Q: Which surface does this antibody Fv cover on its target, a short chain dehydrogenase from Bacteroidota?

Target sequence: MKKTIFITGASTGMGKATAIFFQQKGWNVIPTMRNPDKETDLSQLENVILLPLDVTDPGMIKSAVTKAISIHSVDVVFNNAG

Starting design: VH: QVQLQESGPGLVKPSETLSLTCTVSGFSISGRILHWVRQAPGKGLEWLGVILKKGFSVYNTPFTSRLTISVDTSKNQFSLKLSSVTAADTAVYYCARDDEGAIAHWGQGTLVTVSS VL: EIVLTQSPDFQSVTPKEKVTITCRASQSVLEELHWYQQKPDQSPKLLIKHASELESGIPSRFSGSGSGTDFTLTINSLEAEDAATYYCQQNLILFLTFGQGTKLEIK

Predicted structure:
Amino acid sequence: MKKTIFITGASTGMGKATAIFFQQKGWNVIPTMRNPDKETDLSQLENVILLPLDVTDPGMIKSAVTKAISIHSVDVVFNNAG
Amino acid sequence: QVQLQESGPGLVKPSETLSLTCTVSGFSISGRILHWVRQAPGKGLEWLGVILKKGFSVYNTPFTSRLTISVDTSKNQFSLKLSSVTAADTAVYYCARDDEGAIAHWGQGTLVTVSS
Amino acid sequence: EIVLTQSPDFQSVTPKEKVTITCRASQSVLEELHWYQQKPDQSPKLLIKHASELESGIPSRFSGSGSGTDFTLTINSLEAEDAATYYCQQNLILFLTFGQGTKLEIK
């Protein structure tokens, strides 16, 4: 069964590199970022589901986590955004 | 049959740039996780960095200002450049392929000596 | 950074004995811990992947166990050709790290 990683701050830098690394290892990846519609590298990859998240907004945190759990059992949370 | 082979100069002068090429056969370099790892004589293995899909690369912290890893898919090669070398960079350098997190395929390694 | 600490650094062993090498991670790596054998003047060779999965072509006397932070490589009946240095390596997260190595010698 494929493992799943949830990543905050995945639009650039180490968060984005982590998303690509896990996808290439055969994981399901749920990268989150403020504006997922702007993301073009990750959106084309298999087993990647982008979610909007502003980590300063508690309502968005709850919504993103709730949606992530409804899609996959989450095995790892990578808190890149702070 | 999967094969990786390192090539490049075995002797590099201090302050210059160490440059190595890994030529692969038996697979396409495109879409693979590829690593550079080195080993100073008598010492352990040291991970240098990785190249990922879309040309993304990640370098180990001590090397972020000196290391460049790049890929040439048309030649089925990827390369390492390490600038401003010192005697501490003397090592056997390995290129290697990662399969789902495990590094199952290693080149034979090439010794690079940094000396005046 | 995830630090991997192997024990022992060195061990002198007799053929046919059972040998155990440990690797402790500074934080959980789940089962994403791999073991390599390196003989003098050779490249590392993958033995065990994902903590306990024997790599194809590796003798069944080698086995791995553990998860989280504590991992063990076992050689059930040591052969002379098993004299080598053994490394653990984690790839759960970037940056990838190796243990410091365990050297086995035959006596």
């Amino acid at each position: 069964m494929k493992k799943t990683i949830f990543i905050t701050g995945a639009s650039t830098g180490m968060g984005k590199a982590t998303a690509i690394f896990f996808q290439q290892k055969g994981w399901n990846v749920i990268p989150t970022m403020r504006n997922p519609d702007k993301e073009t590298d990750l959106s084309q990859l298999e087993n990647v589901i982008l979610l909007p998240l502003d980590v300063t907004d508690p309502g968005m945190i709850k919504s993103a986590v709730t949606k992530a759990i409804s899609i996959h059992s989450v095995d790892v949370v990578f808190n890149n955004a702070g | 049959q999967v094969q990786l082979q390192e090539s490049g100069p075995g002797l590099v002068k201090p302050s210059e740039t160490l440059s190595l090429t890994c030529t692969v056969s038996g697979f396409s370099i495109s879409g693979r996780i590829l690593h550079w790892v080195r080993q100073a004589p008598g010492k352990g293995l040291e991970w240098l960095g990785v190249i990922l899909k879309k040309g993304f690369s990640v370098y180990n912290t001590p090397f972020t200002s000196r290391l460049t890893i790049s890929v040439d898919t048309s030649k089925n090669q990827f390369s390492l450049k390490l600038s401003s070398v010192t005697a501490a960079d003397t090592a056997v350098y390995y290129c290697a392929r990662d399969d789902e997190g495990a590094i199952a395929h290693w080149g034979q390694g090439t010794l690079v000596t940094v000396s005046s | 950074e995830i630090v991997l600490t192997q024990s022992p650094d060195f061990q002198s062993v007799t053929p046919k004995e059972k040998v155990t090498i440990t690797c402790r991670a500074s934080q959980s790596v789940l089962e994403e811990l791999h073991w390599y054998q390196q003989k003098p003047d050779q490249s590392p060779k993958l033995l065990i992947k994902h903590a306990s999965e024997l790599e194809s072509g590796i003798p069944s006397r080698f086995s791995g166990s553990g998860s989280g932070t504590d991992f063990t490589l076992t050689i059930n009946s040591l052969e002379a050709e098993d004299a080598a240095t053994y490394y653990c390596q984690q790839n759960l997260i970037l940056f990838l790290t190796f243990g410091q190595g365990t050297k086995l010698e035959i006596k």

A: It covers a helix bearing Ile20, Phe21, Gln24 and Lys25, plus nearby loop residues such as Lys3, Trp27 and Asp41. Every structure and binding effect described here is computed, not measured. Numbering is sequential along each chain; residues marked heavy or light are the antibody's, and the rest are the target's.

Q: What do heavy I33L and L52S do?

A: Heavy Ile33 in CDR-H1 rests against Phe21 and Gln24, and heavy Leu52 in CDR-H2 against Ile20 and Phe21. Predicted affinity falls sharply. No reliable pose emerges, perhaps because the pair reshapes and shrinks the hydrophobic cover over Phe21.

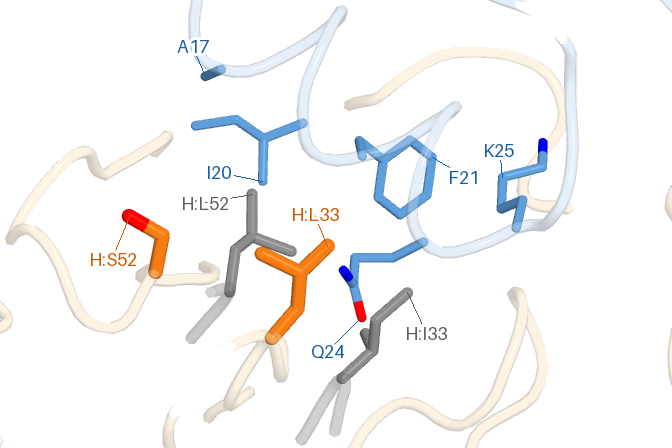
Heavy I33L and L52S, with old side chains gray, new ones orange, and target residues including Ile20, Phe21 and Gln24 blue. These views use one predicted model apiece and draw its polar contacts as dashes; the text goes by what most predictions agree on, which may be fewer bonds.

Q: And heavy E100R with light N91D?

A: Heavy Glu100 in CDR-H3 grazes Lys25, to which light Asn91 in CDR-L3 makes a backbone hydrogen bond. This variant outperforms the start in silico and becomes the running best. Light Asp91 forms a salt bridge with Lys25, while heavy Arg100 finds no steady partner. The charge pairing probably helps, though neither edit is isolated.

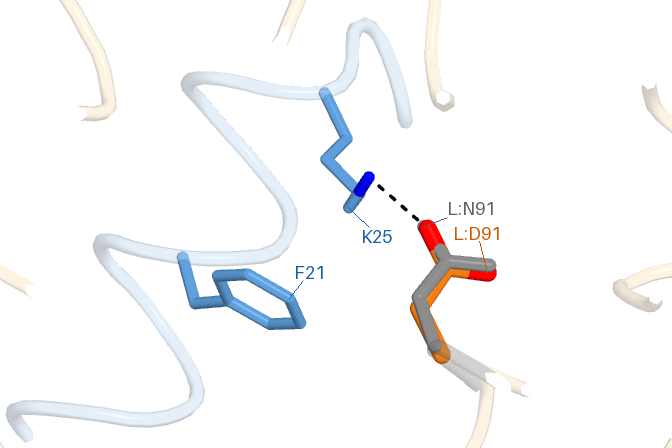
Light N91D beside target Phe21 and Lys25.

Q: What about heavy G101I and A102G?

A: In CDR-H3, heavy Gly101 skims Lys25 and heavy Ala102 has no lasting contact. The pair is predicted to be neutral and is not kept. Heavy Arg100 gains a backbone hydrogen bond to Lys25, but neither edited residue engages further, which may explain the tie.

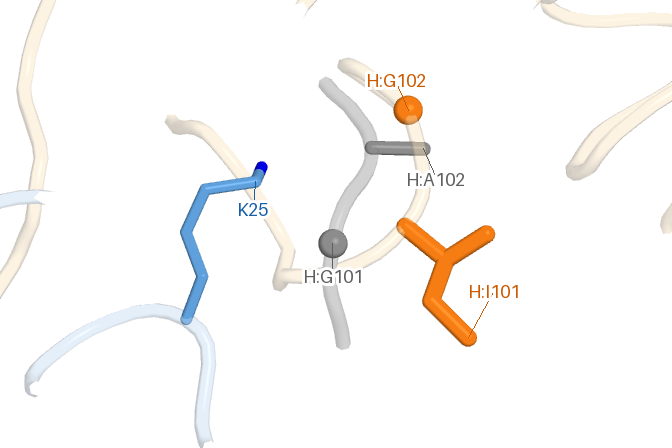
Heavy G101I and A102G near target Lys25.

Q: How do heavy R32N and light L92V fare?

A: Heavy Arg32 in CDR-H1 brushes Gln24, and light Leu92 in CDR-L3 leans on Phe22. The variant is a poorer predicted binder. Heavy Asn32 stays marginal, while light Val92 hardly reaches Phe22, suggesting valine is too short. Heavy Gly31 also loses its backbone hydrogen bond to Gln24.

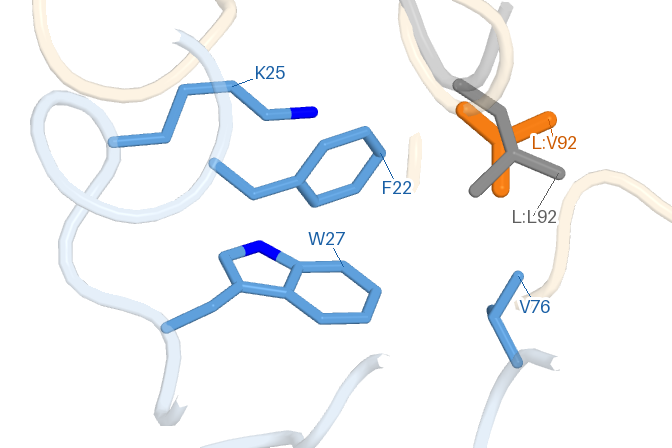
Light L92V with target Phe22, Lys25, Trp27 and Val76.

Q: Suppose heavy A102K joins light L30G and D91F?

A: Heavy Ala102 lacks a partner, light Leu30 in CDR-L1 grazes Val76, and light Asp91 pairs with Lys25. By the model, this variant is far less likely to bind. Its placement is uncertain, but removing an acid while adding a lysine plausibly disfavors the positive Lys25.

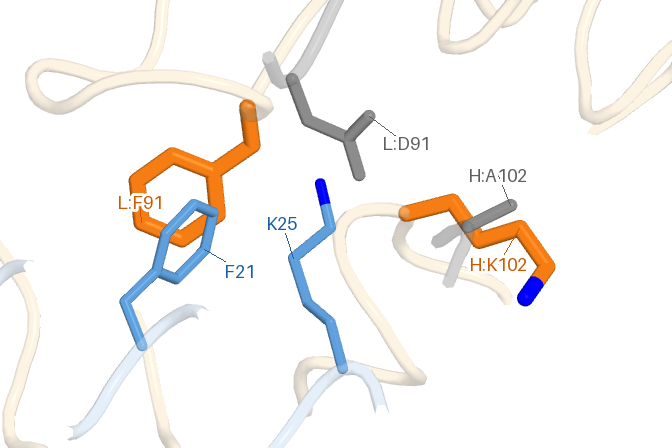
Light D91F and heavy A102K near target Phe21 and Lys25.

Q: What happens with heavy R32Y, K53L and F56V?

A: Heavy Arg32 brushes Gln24. In CDR-H2, heavy Lys53 hydrogen-bonds to Gln23 and holds Gln24 through packing and a backbone bond, while heavy Phe56 lies on Lys16 and Ile20. Predicted affinity rises, and all three edits carry forward. Heavy Tyr32 stays peripheral, heavy Leu53 keeps only the Gln24 contacts, and heavy Val56 settles on Ala17 and Ile20. Heavy Lys54 now meets Ile20 too, so the loop may fit the helix more closely.

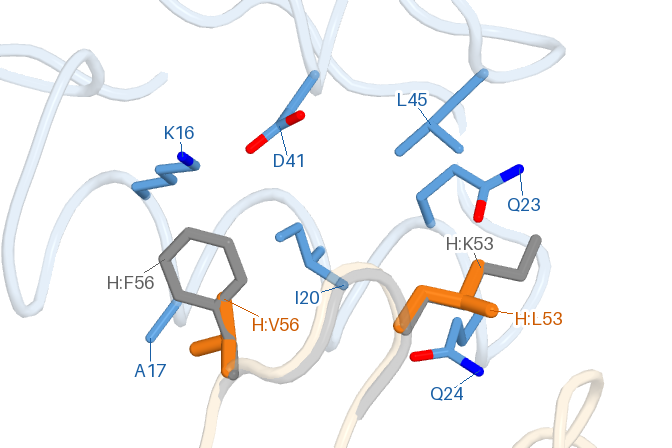
Heavy K53L and F56V with target Lys16, Ala17, Ile20, Gln23 and Gln24.

Q: And heavy I33R with light E31S?

A: Heavy Ile33 covers Phe21 and Gln24, and light Glu31 in CDR-L1 makes a salt bridge with Lys3. The pair is predicted to be strongly deleterious, with no dependable pose. It probably forces a charge into hydrophobic packing while removing a partner for Lys3.

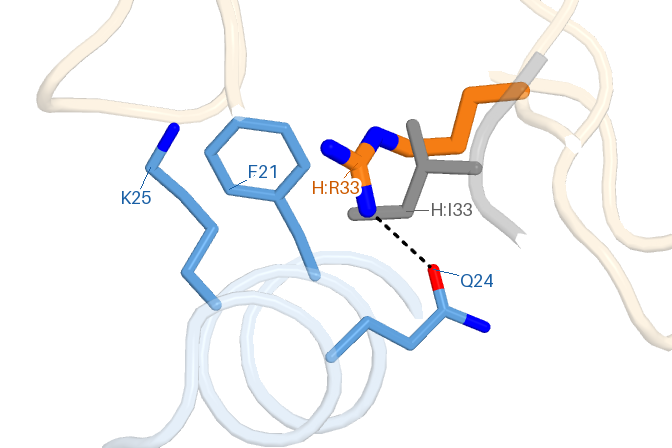
Heavy I33R beside target Phe21, Gln24 and Lys25.

Q: What of light E32Y and L94Y?

A: Light Glu32 pairs with Lys3 and lies against Trp27; light Leu94 in CDR-L3 contacts Met14, Ala17 and Phe21. The variant underperforms badly in silico and cannot be placed reliably. Either the lost charge or a poorly accommodated tyrosine could be responsible.

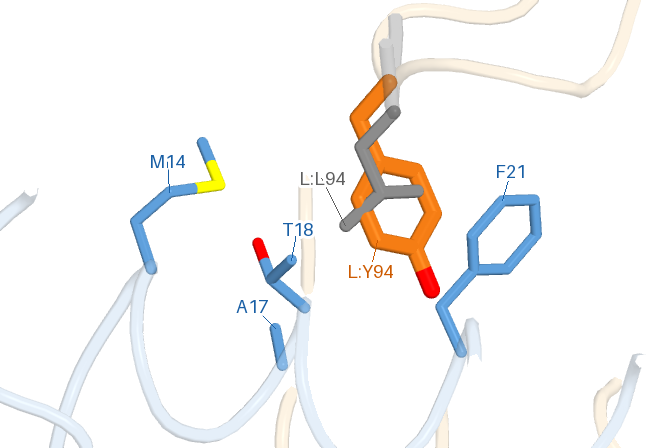
Light L94Y among target Met14, Ala17, Thr18 and Phe21.

Q: How about heavy K54G and G101K?

A: Heavy Lys54 lies along Ile20 and Asp41 and hydrogen-bonds to Gln44, while heavy Gly101 skims Lys25. Predicted affinity falls steeply. Heavy Gly54 holds nothing, heavy Lys101 remains marginal, and heavy Ile33, Leu52 and Val56 each lose some packing. Glycine may loosen CDR-H2, although a new positive charge near Lys25 could also hurt.

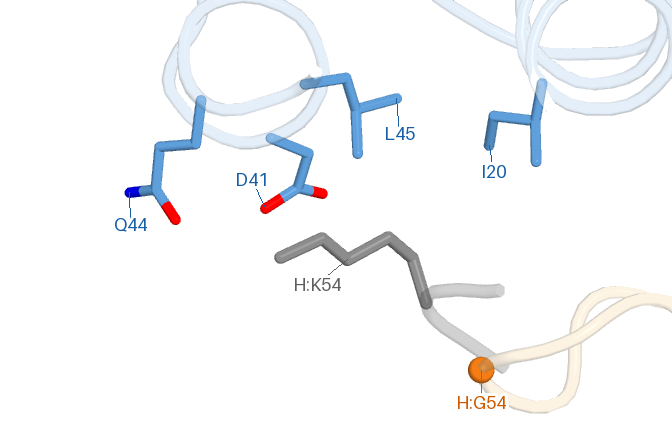
Heavy K54G with target Ile20, Asp41 and Gln44.

Q: What if heavy I33R comes with light L92F?

A: Heavy Ile33 sits on Phe21 and Gln24, and light Leu92 on Phe22 and Trp27. This is a much poorer predicted binder, without a trustworthy pose. Every variant replacing heavy Ile33 so far behaves this way, suggesting a close fit there, though each includes another edit.

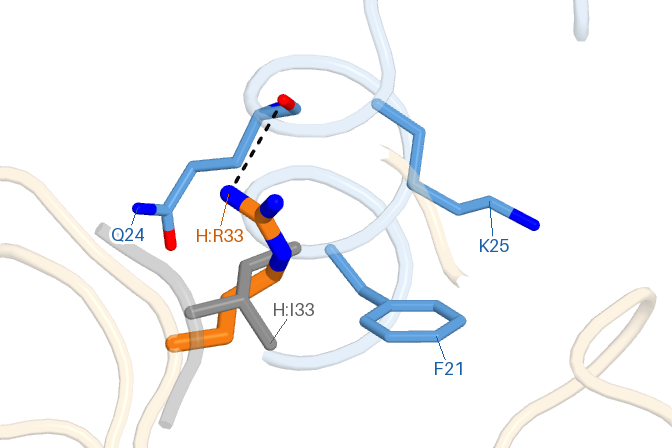
Heavy I33R facing target Phe21, Gln24 and Lys25.

Q: And heavy K54G with light E31S and L92F?

A: Heavy Lys54 reaches Ile20, Asp41 and Gln44, light Glu31 pairs with Lys3, and light Leu92 meets Phe22 and Trp27. The model makes binding far less likely. Heavy Gly54 and light Ser31 lose steady contact, and light Phe92 shifts to Val76. Weakening three separate anchors probably adds up.

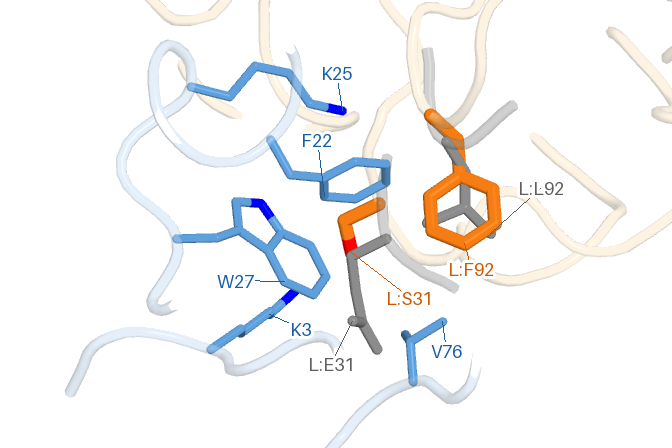
Light L92F and E31S with target Lys3, Phe22, Trp27 and Val76.

Q: What do heavy L53K and K54N give?

A: Heavy Leu53 holds Gln24, and heavy Lys54 spans Ile20, Asp41 and Gln44. Predicted affinity falls a long way. Heavy Lys53 retains Gln24, but heavy Asn54 keeps only Ile20, and heavy Leu52 and Val56 lose helix packing. Apparently a lysine next door cannot replace the reach of heavy Lys54.

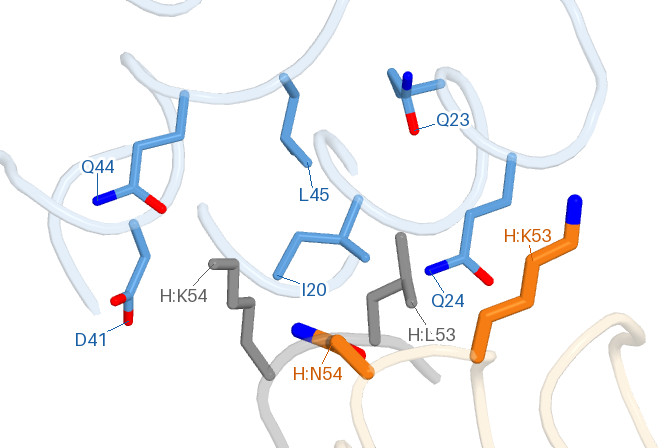
Heavy K54N and L53K near target Ile20, Gln24, Asp41 and Gln44.

Q: How do heavy K54D and R100G do with light E31S?

A: Heavy Lys54 has those same partners, heavy Arg100 rests on Lys25 in the running best, and light Glu31 bridges to Lys3. In silico, the variant underperforms by a wide margin. The pose is unresolved, but repulsion between heavy Asp54 and target Asp41 could compound the removal of the other side chains.

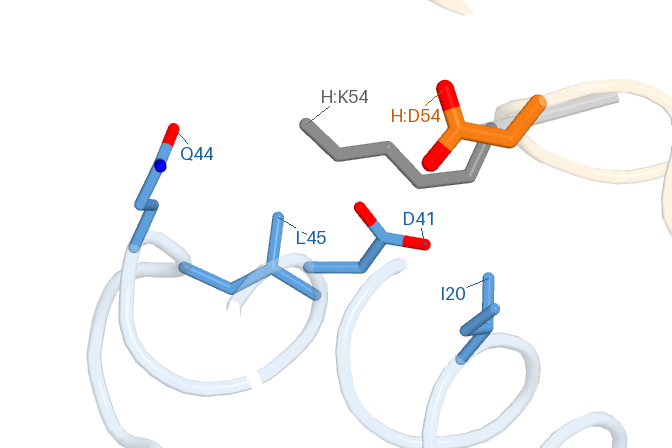
Heavy K54D beside target Ile20, Asp41 and Gln44.

Q: What about heavy L53R and R100Y?

A: Heavy Leu53 contacts Gln24, and heavy Arg100 contacts Lys25. Predicted affinity is about level, so the running best stands. Both replacements preserve those contacts, and heavy Arg53 adds a hydrogen bond to Gln23, perhaps worth little in competition with water.

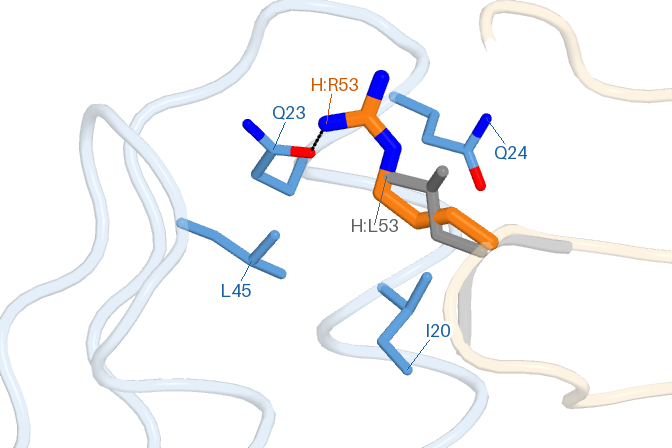
Heavy L53R with target Gln23 and Gln24.

Q: And heavy R100K with light E31P?

A: Heavy Arg100 lies against Lys25, and light Glu31 pairs with Lys3. Together the edits are predicted to be deleterious. Heavy Lys100 still meets Lys25, whereas light Pro31 has no stable contact, making the lost salt bridge the likelier cause.

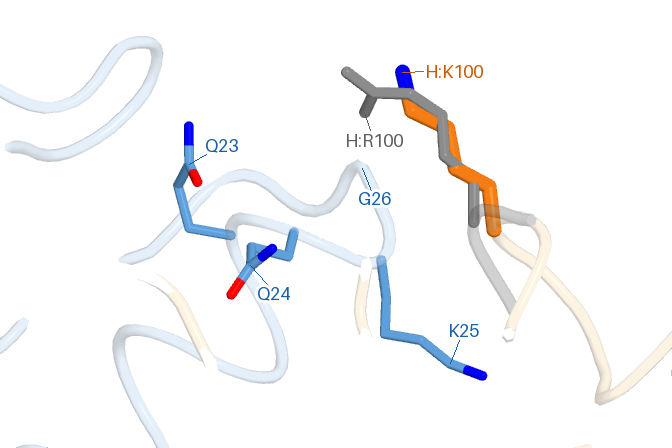
Heavy R100K near target Gln24 and Lys25.

Q: What comes of light E31D and L94W?

A: Light Glu31 bridges to Lys3, and light Leu94 touches Met14, Ala17 and Phe21. The variant is a better predicted binder and becomes the running best. Light Asp31 keeps the bridge, while light Trp94 spreads over Met14, Phe21 and Phe78 and hydrogen-bonds to Thr18. Its broad ring and NH donor plausibly outweigh packing lost elsewhere, including that of light Phe95 on Met14, though the shorter acid may contribute.

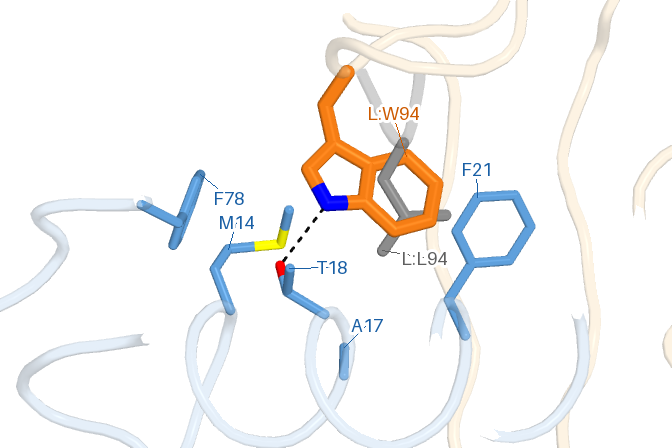
Light L94W among target Met14, Thr18, Phe21 and Phe78.

Q: How do heavy L53R and R100Y behave on this background?

A: Here heavy Leu53 makes a backbone hydrogen bond to Gln24, and heavy Arg100 only grazes Gln24 and Lys25. The pair is again predicted to be neutral and is left out. Heavy Arg53 adds a Gln23 hydrogen bond and packing against Gln24 and Leu45, and heavy Tyr100 rests on Lys25. The added contacts do not explain the tie.

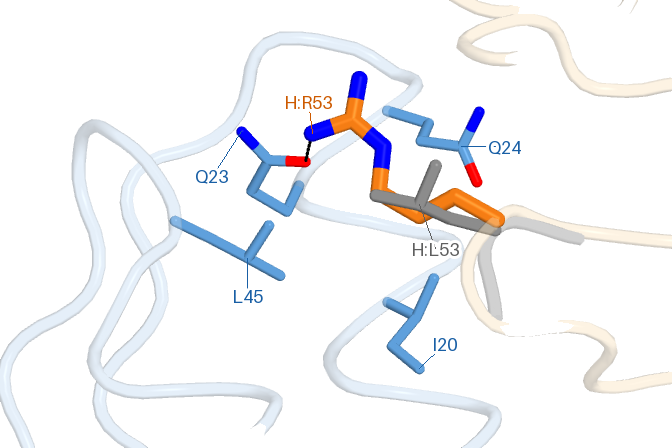
Heavy L53R beside target Gln23, Gln24 and Leu45.

Q: Which design is best overall?

A: It carries heavy R32Y, K53L, F56V and E100R with light E31D, N91D and L94W. It far outperforms the start in silico, with a confidently predicted interface.

Final design: VH: QVQLQESGPGLVKPSETLSLTCTVSGFSISGYILHWVRQAPGKGLEWLGVILLKGVSVYNTPFTSRLTISVDTSKNQFSLKLSSVTAADTAVYYCARDDRGAIAHWGQGTLVTVSS VL: EIVLTQSPDFQSVTPKEKVTITCRASQSVLDELHWYQQKPDQSPKLLIKHASELESGIPSRFSGSGSGTDFTLTINSLEAEDAATYYCQQDLIWFLTFGQGTKLEIK

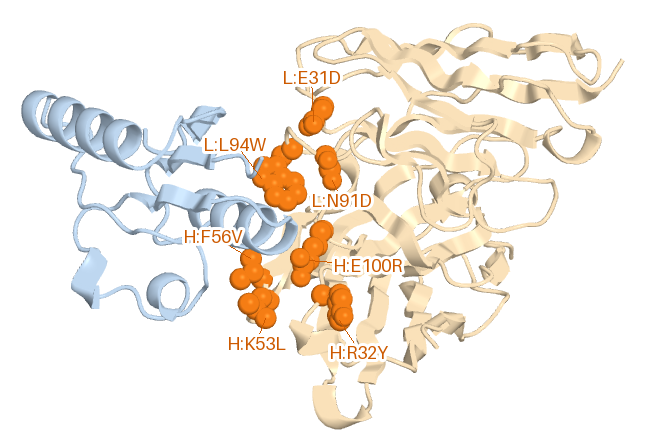
The whole final complex, with the target pale blue, the binder pale orange and side chains that differ from the start as orange spheres.

Q: So what does this target want from a binder?

A: The predictions favor hydrophobic cover over the helix: heavy Ile33, Leu52 and Val56 and light Leu96 around Ala17, Ile20 and Phe21, light Leu92 against Phe22 and Trp27, and light Trp94 reaching Thr18 and Phe78. They also favor acids at light 31, 32 and 91 for Lys3 and Lys25, and the long, positive heavy Lys54 beside Asp41. Heavy 53 and 100 tolerate several side chains.

They disfavor stripping those acids, shortening heavy Lys54, replacing heavy Ile33 or resizing light Leu92. Because the edits always come in groups, each single-position preference remains an inference.